# A nanobody against an Rrf2 family regulator, swap by swap

The surface covered by this nanobody was mostly helical, with a few loop residues alongside, and it mixed hydrophobic side chains with lysines and acidic residues. It belongs to an Rrf2 family transcriptional regulator from Halobacteriovoraceae. Every structure here was computed, and every change in binding is a model's prediction rather than a measurement.

Target sequence: MKKNSRTSVAIHSVLHLSMMDRPVTSEELGQCQNTNPVMIRRILGDLKKAEIVDSEKGHGGGWILLKSPKAITFQDIFMALNDSLLPSPIELDEGENCLIMKEICSTMDEFLDEAEILLAKKLSKITIQSLINQIPKTN

Starting nanobody: QVQLQESGGGLVQPGGSLRLSCAASGDVFSINLMGWYRQSPGKQRELVATINSLGMALHVYSVKGRFTISRENAKNAWYLQMNSLKPEDTGVYYCHAILYNAEESWGQGTQVTVSS

This is the structural model for those sequences.
């Protein structure tokens, strides 16, 4: 069973693209990660909207990076996907009318928003280049 | 090296608006994340908002819907539009940069006072 989050898939894909001198197809990216190419296209589409990657059309096309790995952070990727880094512990139905439950959810939303901003700030200090630098070069 | 200079602070009545500006100079292309912090009297400096190099912003809960961080690339300038100001917003506001090499830079601060 695969347990990759959308953010994990995106980071892996960007790292893969950073190591290649050619466009890389969604099929190739998905094969390396054991991930459906349709999901890869959807995730990379979000990164394209944020101008982190682009797609080259036509035969032999694929995905390419638009930015140096030194200028792509984990925070950039996290925000481009519009994902939450923290699991939500409380969810309300749309029709929830209990004032006490609304106050509990509002309080928890405030706490989680503050924690997520702190985590996003820490992620802004991790670049794709820093991952590349951790890859052993002996051999 | 990046230098930051804030401006636009002042005295305003509750419900009023101010626009803070932060001008950056030096190695501005190395700026990764810009932010605004504030320090109220007797309290610790706290984050208000950030905006990354892609223009994507985050705001703390207490200012959502009232404050908007933005950037103007042509001027190497960042802004904090502050609407519906409350006495609790009183404090010194600091511009902050995190560079891609993880170094941080701070401005000198600008005073915002919200008072009747």
């Amino acid at each position: 069973m695969k347990k990759n989050s959308r953010t994990s898939v995106a980071i892996h894909s960007v790292l893969h693209l950073s190591m290649m001198d050619r466009p890389v197809t969604s099929e190739e990216l998905g094969q390396c990660q054991n991930t459906n190419p349709v999901m890869i296209r959807r995730i990379l589409g979000d990164l394209k909207k944020a101008e982190i990657v682009d797609s080259e059309k036509g035969h032999g096309g694929g995905w390419i990076l638009l930015k140096s790995p030194k200028a792509i952070t984990f925070q950039d990727i996290f925000m481009a996907l519009n994902d939450s880094l923290l699991p939500s512990p409380i969810e309300l139905d749309e029709g929830e009318n209990c004032l006490i439950m609304k106050e509990i959810c509002s309080t928890m939303d405030e706490f989680l928003d503050e924690a997520e901003i702190l985590l996003a700030k820490k992620l802004s200090k991790i670049t794709i280049q820093s991952l590349i630098n951790q890859i052993p070069k002996t051999n | 090296q990046v230098q930051l200079q804030e401006s636009g602070g002042g005295l305003v009545q509750p419900g009023g608006s101010l626009r803070l500006s932060c001008a950056a100079s030096g190695d501005v292309f190395s700026i990764n994340l810009m932010g605004w912090y504030r320090q109220s009297p007797g309290k610790q400096r706290e984050l208000v908002a950030t905006i990354n190099s892609l223009g994507m912003a985050l705001h703390v809960y207490s200012v959502k819907g009232r404050f908007t961080i933005s950037r103007e690339n042509a001027k190497n300038a960042w802004y904090l539009q502050m609407n519906s100001l409350k006495p609790e917003d009183t404090g010194v506001y600091y511009c902050h940069a995190i560079l891609y090499n993880a170094e941080e830079s701070w401005g000198q601060g600008t005073q915002v006072t919200v008072s009747s």

Numbering runs sequentially along each chain, with no antibody scheme. Each variant was built on and compared with the baseline, the best design up to that point.

## 1. L33Q

L33Q, in CDR1, was predicted to be very harmful. The leucine had only grazed the target's Q75, K121 and S124, yet with glutamine the nanobody could not be placed with confidence. Perhaps this position needed a nonpolar side chain even where contact was light.

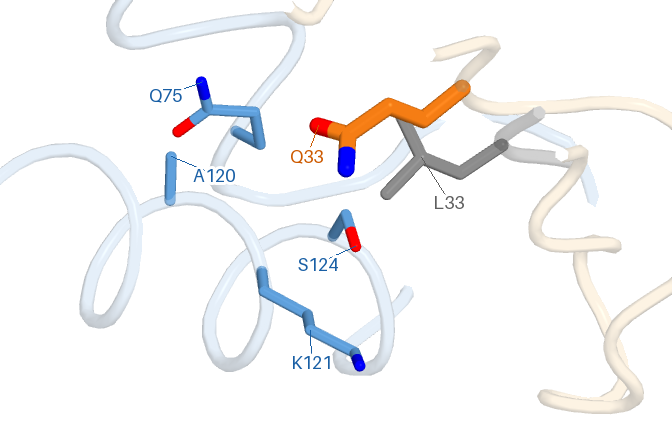
L33Q near target Q75, A120, K121 and S124, with the old side chain in gray, the new one in orange and target residues in blue. Only one of the repeated predictions is pictured each time, with dashes for its possible hydrogen bonds; some don't hold up in repeat predictions, and the text doesn't count them.

## 2. E104M

The CDR3 swap E104M was also expected to do severe harm. The glutamate had formed a salt bridge with target K125, which uncharged methionine cannot make. No reliable pose emerged, suggesting that the charge pair helped to anchor the loop.

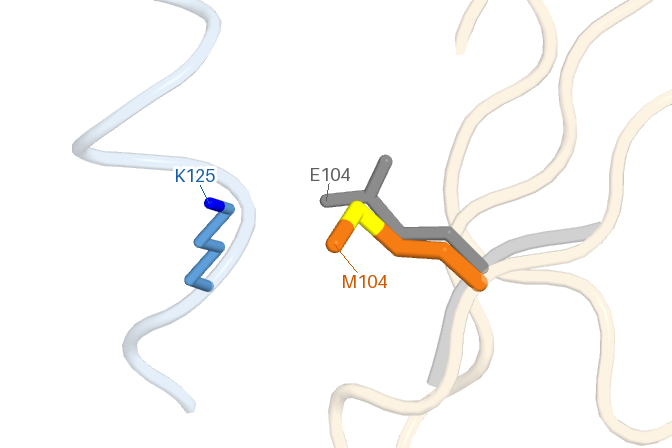
E104M beside target K125.

## 3. S53Y/M56L

Together, S53Y and M56L in CDR2 were predicted to be strongly harmful. S53 had brushed target D76, while M56 had rested against target M79. The variant had no dependable pose, and either the bulky tyrosine or the shorter, branched leucine could have been responsible.

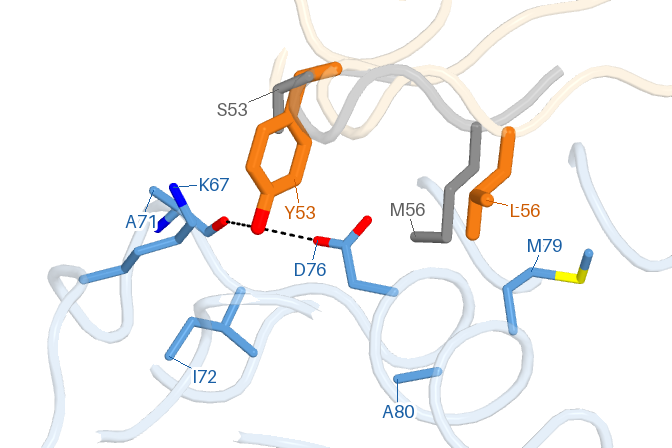
S53Y/M56L with target K67, D76 and M79.

## 4. L33G/L58D

Pairing L33G in CDR1 with L58D in CDR2 was very harmful in the prediction, and the docking became uncertain. Glycine removed the side chain near target Q75, K121 and S124, while aspartate put a charge where leucine had lain against target M79. Both sacrificed hydrophobic surface, but their effects could not be separated.

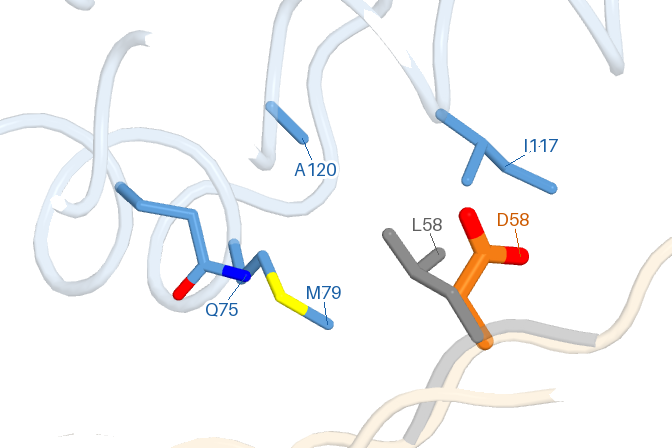
L58D overlaid on the baseline pose, with target Q75, M79, I117 and A120.

## 5. N52K/Y100L

The model judged N52K in CDR2 with Y100L in CDR3 to be highly harmful, and settled on no convincing complex. The binder's N52 had hydrogen-bonded to target Q75 and D76, and Y100 had covered target A71 and T73. Lysine might seem a good partner for D76, but it is much longer than asparagine and cannot accept a hydrogen bond. The tyrosine's loss may have mattered too.

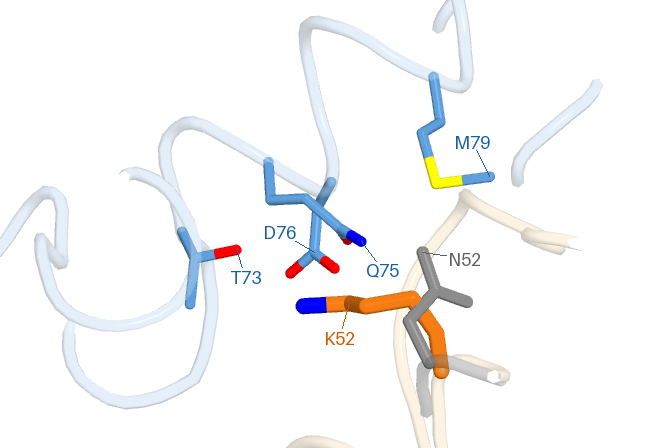
N52K overlaid on the baseline pose, with target T73, Q75, D76 and M79.

## 6. N32Q/Y100L

Combining N32Q in CDR1 with Y100L was likewise predicted to be very harmful, leaving the pose unresolved. N32 had hydrogen-bonded to the backbone of target S124, and an extra methylene could have pushed its amide out of register. Y100L again removed the ring from target A71 and T73, so the blame could not be assigned.

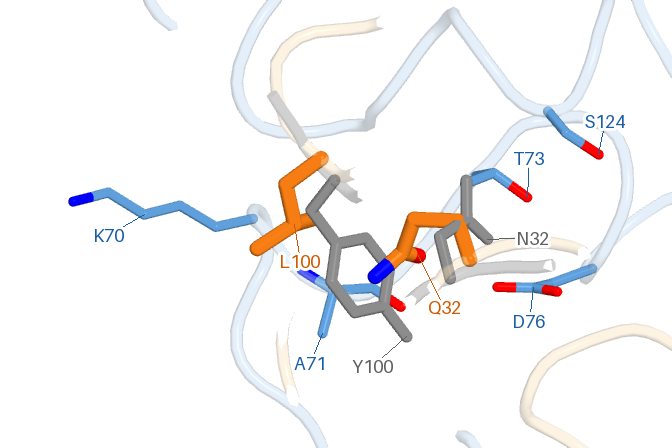
N32Q/Y100L with target A71, T73 and S124.

## 7. S53W

On its own, the CDR2 swap S53W was predicted to do great harm. Serine had made only glancing contact with target D76, and tryptophan gave no trustworthy placement. Taken with the earlier tyrosine variant, this suggested there was little room for a large ring here.

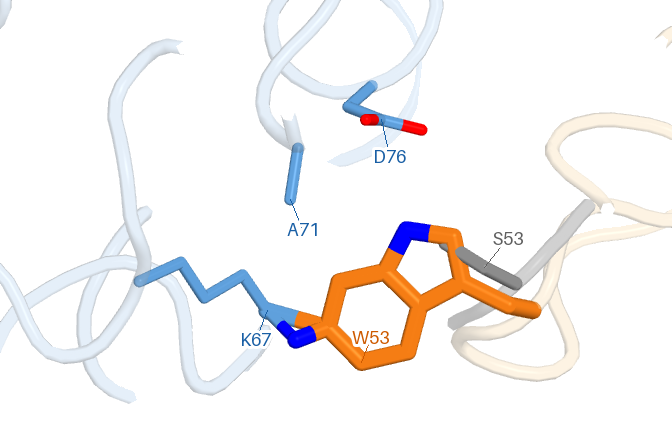
S53W near target K67, A71 and D76.

## 8. M56Q/A102G

M56Q in CDR2 with A102G in CDR3 was predicted to be harmful, though less so than the preceding variants. Glutamine kept the methionine's contact with target M79 and added a hydrogen bond to its backbone, while neither residue at binder position 102 touched the target consistently. However, N52 lost its hydrogen bonds to target Q75 and D76, which may have outweighed the new bond.

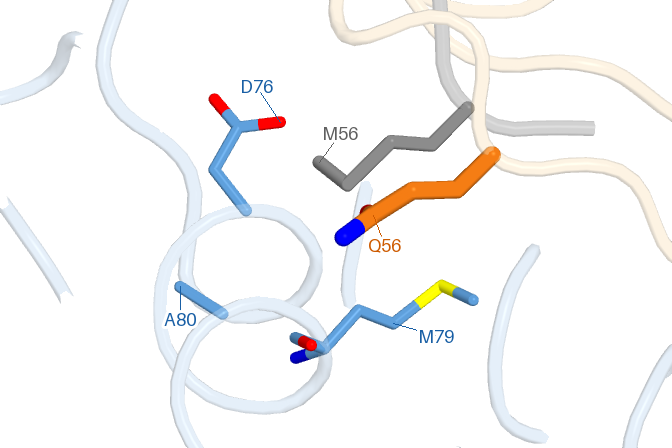
M56Q with target D76, M79 and A80.

## 9. N52P/L54F

Severe harm was predicted for the CDR2 pair N52P/L54F, which yielded no credible pose. Proline could not supply the asparagine's hydrogen bonds to target Q75 and D76, and it also constrains the backbone. Phenylalanine added bulk where L54 had nestled against target I52, K67 and D76. Either could have disturbed the loop, and the starting design remained the baseline.

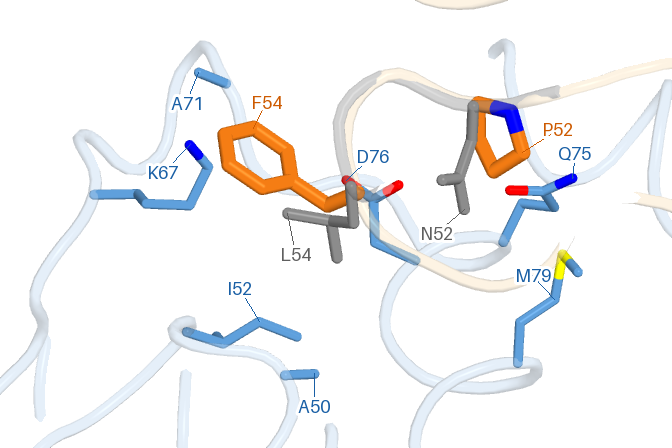
N52P/L54F overlaid on the baseline pose, with target I52, K67, Q75 and D76.

## 10. L33F/Y100V

L33F in CDR1 with Y100V in CDR3 was predicted to be helpful and became the new baseline. Where leucine had barely reached, phenylalanine packed against target Q75, A120, K121 and S124, apparently filling spare room. Valine lay against target K70 instead of the tyrosine's partners, A71 and T73.

The binder's N32 moved its hydrogen bond from the backbone of target S124 to that of K70 and picked up contact with T73, while the binder's T50 met target I117. This variant alone could not divide the credit between the swaps.

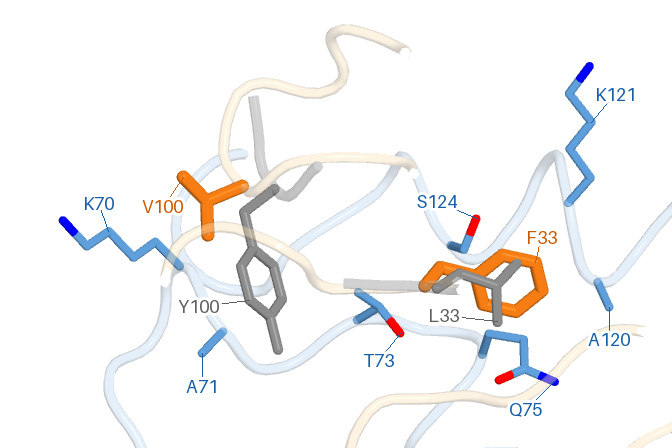
L33F/Y100V with target K70, A71, T73, Q75, A120, K121 and S124.

## 11. V100L/A102I

The CDR3 swaps V100L/A102I were expected to be very harmful. Leucine contacted target A71 instead of K70, while isoleucine stayed against target K125, as alanine had in this baseline. The framework's Y61 gained contact with target D113, but N32 lost both its hydrogen bond to the K70 backbone and its contact with T73. The larger side chains may have unsettled the neighboring CDR1.

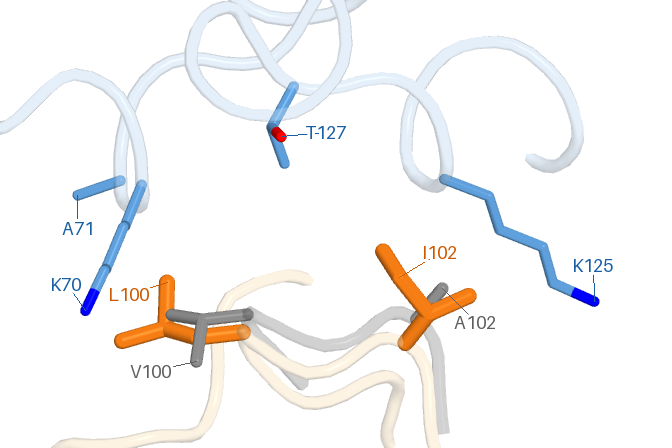
V100L/A102I with target K70, A71 and K125.

## 12. V100Q

Alone, V100Q in CDR3 was predicted to be helpful, and it was carried forward alongside F33. Glutamine packed against target K70 just as valine had. A flexible, polar side chain may suit a lysine neighbor, but the contacts did not explain the gain.

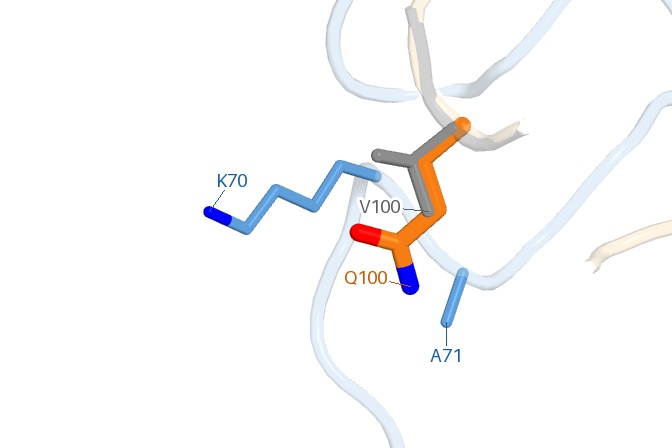
V100Q beside target K70 and A71.

## 13. L58F

The prediction for L58F, in CDR2, was one of serious harm. In this baseline, leucine touched target M79, E116 and I117, whereas phenylalanine kept E116 and I117 but lost M79. Farther away, the binder's F33 and Y37 let go of target K121, and T50 parted from I117. The ring seemed too large, shifting the surrounding interface to fit.

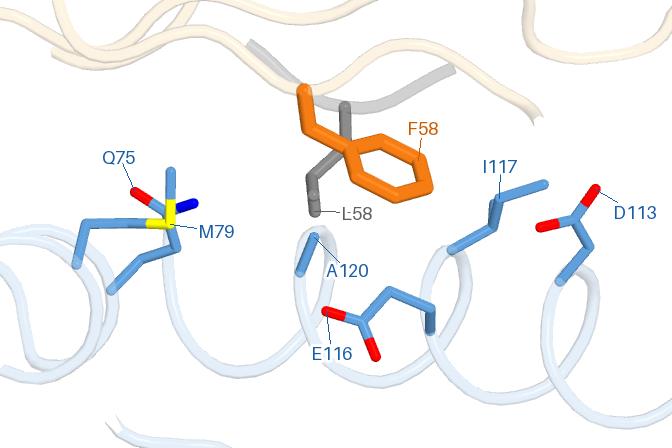
L58F with target M79, E116 and I117.

## 14. F33L

Restoring the CDR1 leucine with F33L was predicted to be harmful. Of the phenylalanine's partners on the target, Q75, A120, K121 and S124, leucine held only S124. The binder's T50 also lost target I117, and N52 lost its hydrogen bond to Q75. With Q100 unchanged, this showed that the ring made its own contribution in the model.

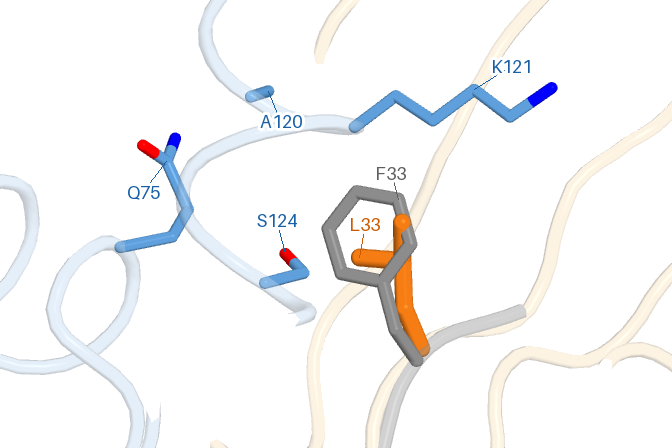
F33L with target Q75, A120, K121 and S124.

## 15. Q100Y/A102G

Q100Y with A102G, both in CDR3, came out as strongly harmful in the model. Tyrosine sat against target A71 rather than K70, and glycine kept little of the alanine's contact with K125. N32 returned to the backbone of target S124, abandoning K70 and T73, and E104 lost a salt bridge to target K121. The shift in N32 echoed the starting design, which points toward the tyrosine, though glycine may also have loosened the loop.

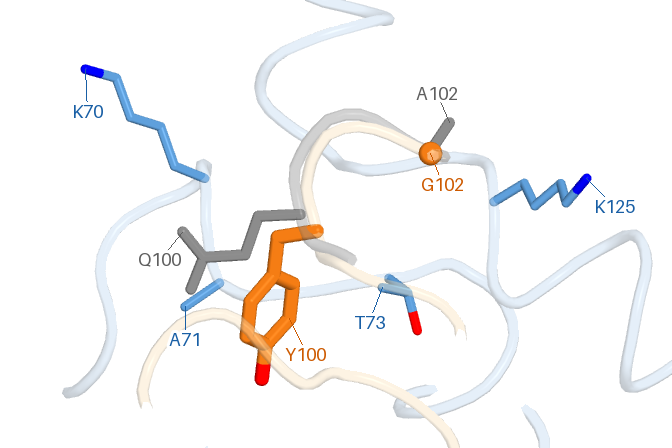
Q100Y/A102G with target K70, A71, T73 and K125.

## What the target wants from a binder

The best design was variant 12, which differed from the start by L33F/Y100Q. It had a confidently modelled interface and was predicted to bind far better than the starting nanobody.

Final nanobody: QVQLQESGGGLVQPGGSLRLSCAASGDVFSINFMGWYRQSPGKQRELVATINSLGMALHVYSVKGRFTISRENAKNAWYLQMNSLKPEDTGVYYCHAILQNAEESWGQGTQVTVSS

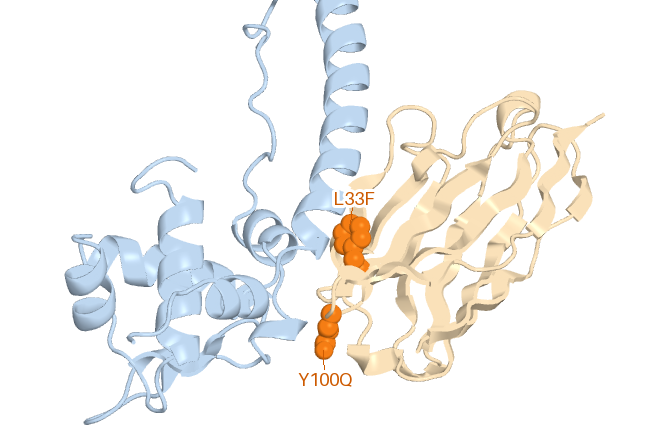
The final complex, with the target in pale blue, the binder in pale orange and the side chains that differ from the start as orange spheres.

The predictions favored phenylalanine at binder position 33, against target Q75, A120, K121 and S124. At position 100 they favored glutamine, then valine, both lying against target K70 while N32 bonded to its backbone. Leucine or tyrosine there went with poorer designs, although neither swap was made alone.

In CDR2, the favored arrangement kept N52 hydrogen-bonded to target Q75 and D76, a small residue at 53, and the hydrophobic L54, M56 and L58 spread over target I52, M79 and I117. In CDR3, it kept alanine at 102 and an acidic E104 facing target K121 and K125. The framework added a hydrogen bond from Y37 to target K121 and a salt bridge from K64 to target D113, though neither position was varied.

The clearest things to avoid, according to the predictions, were a polar or smaller side chain at 33, large rings at 53 or 58, and loss of the charge at 104.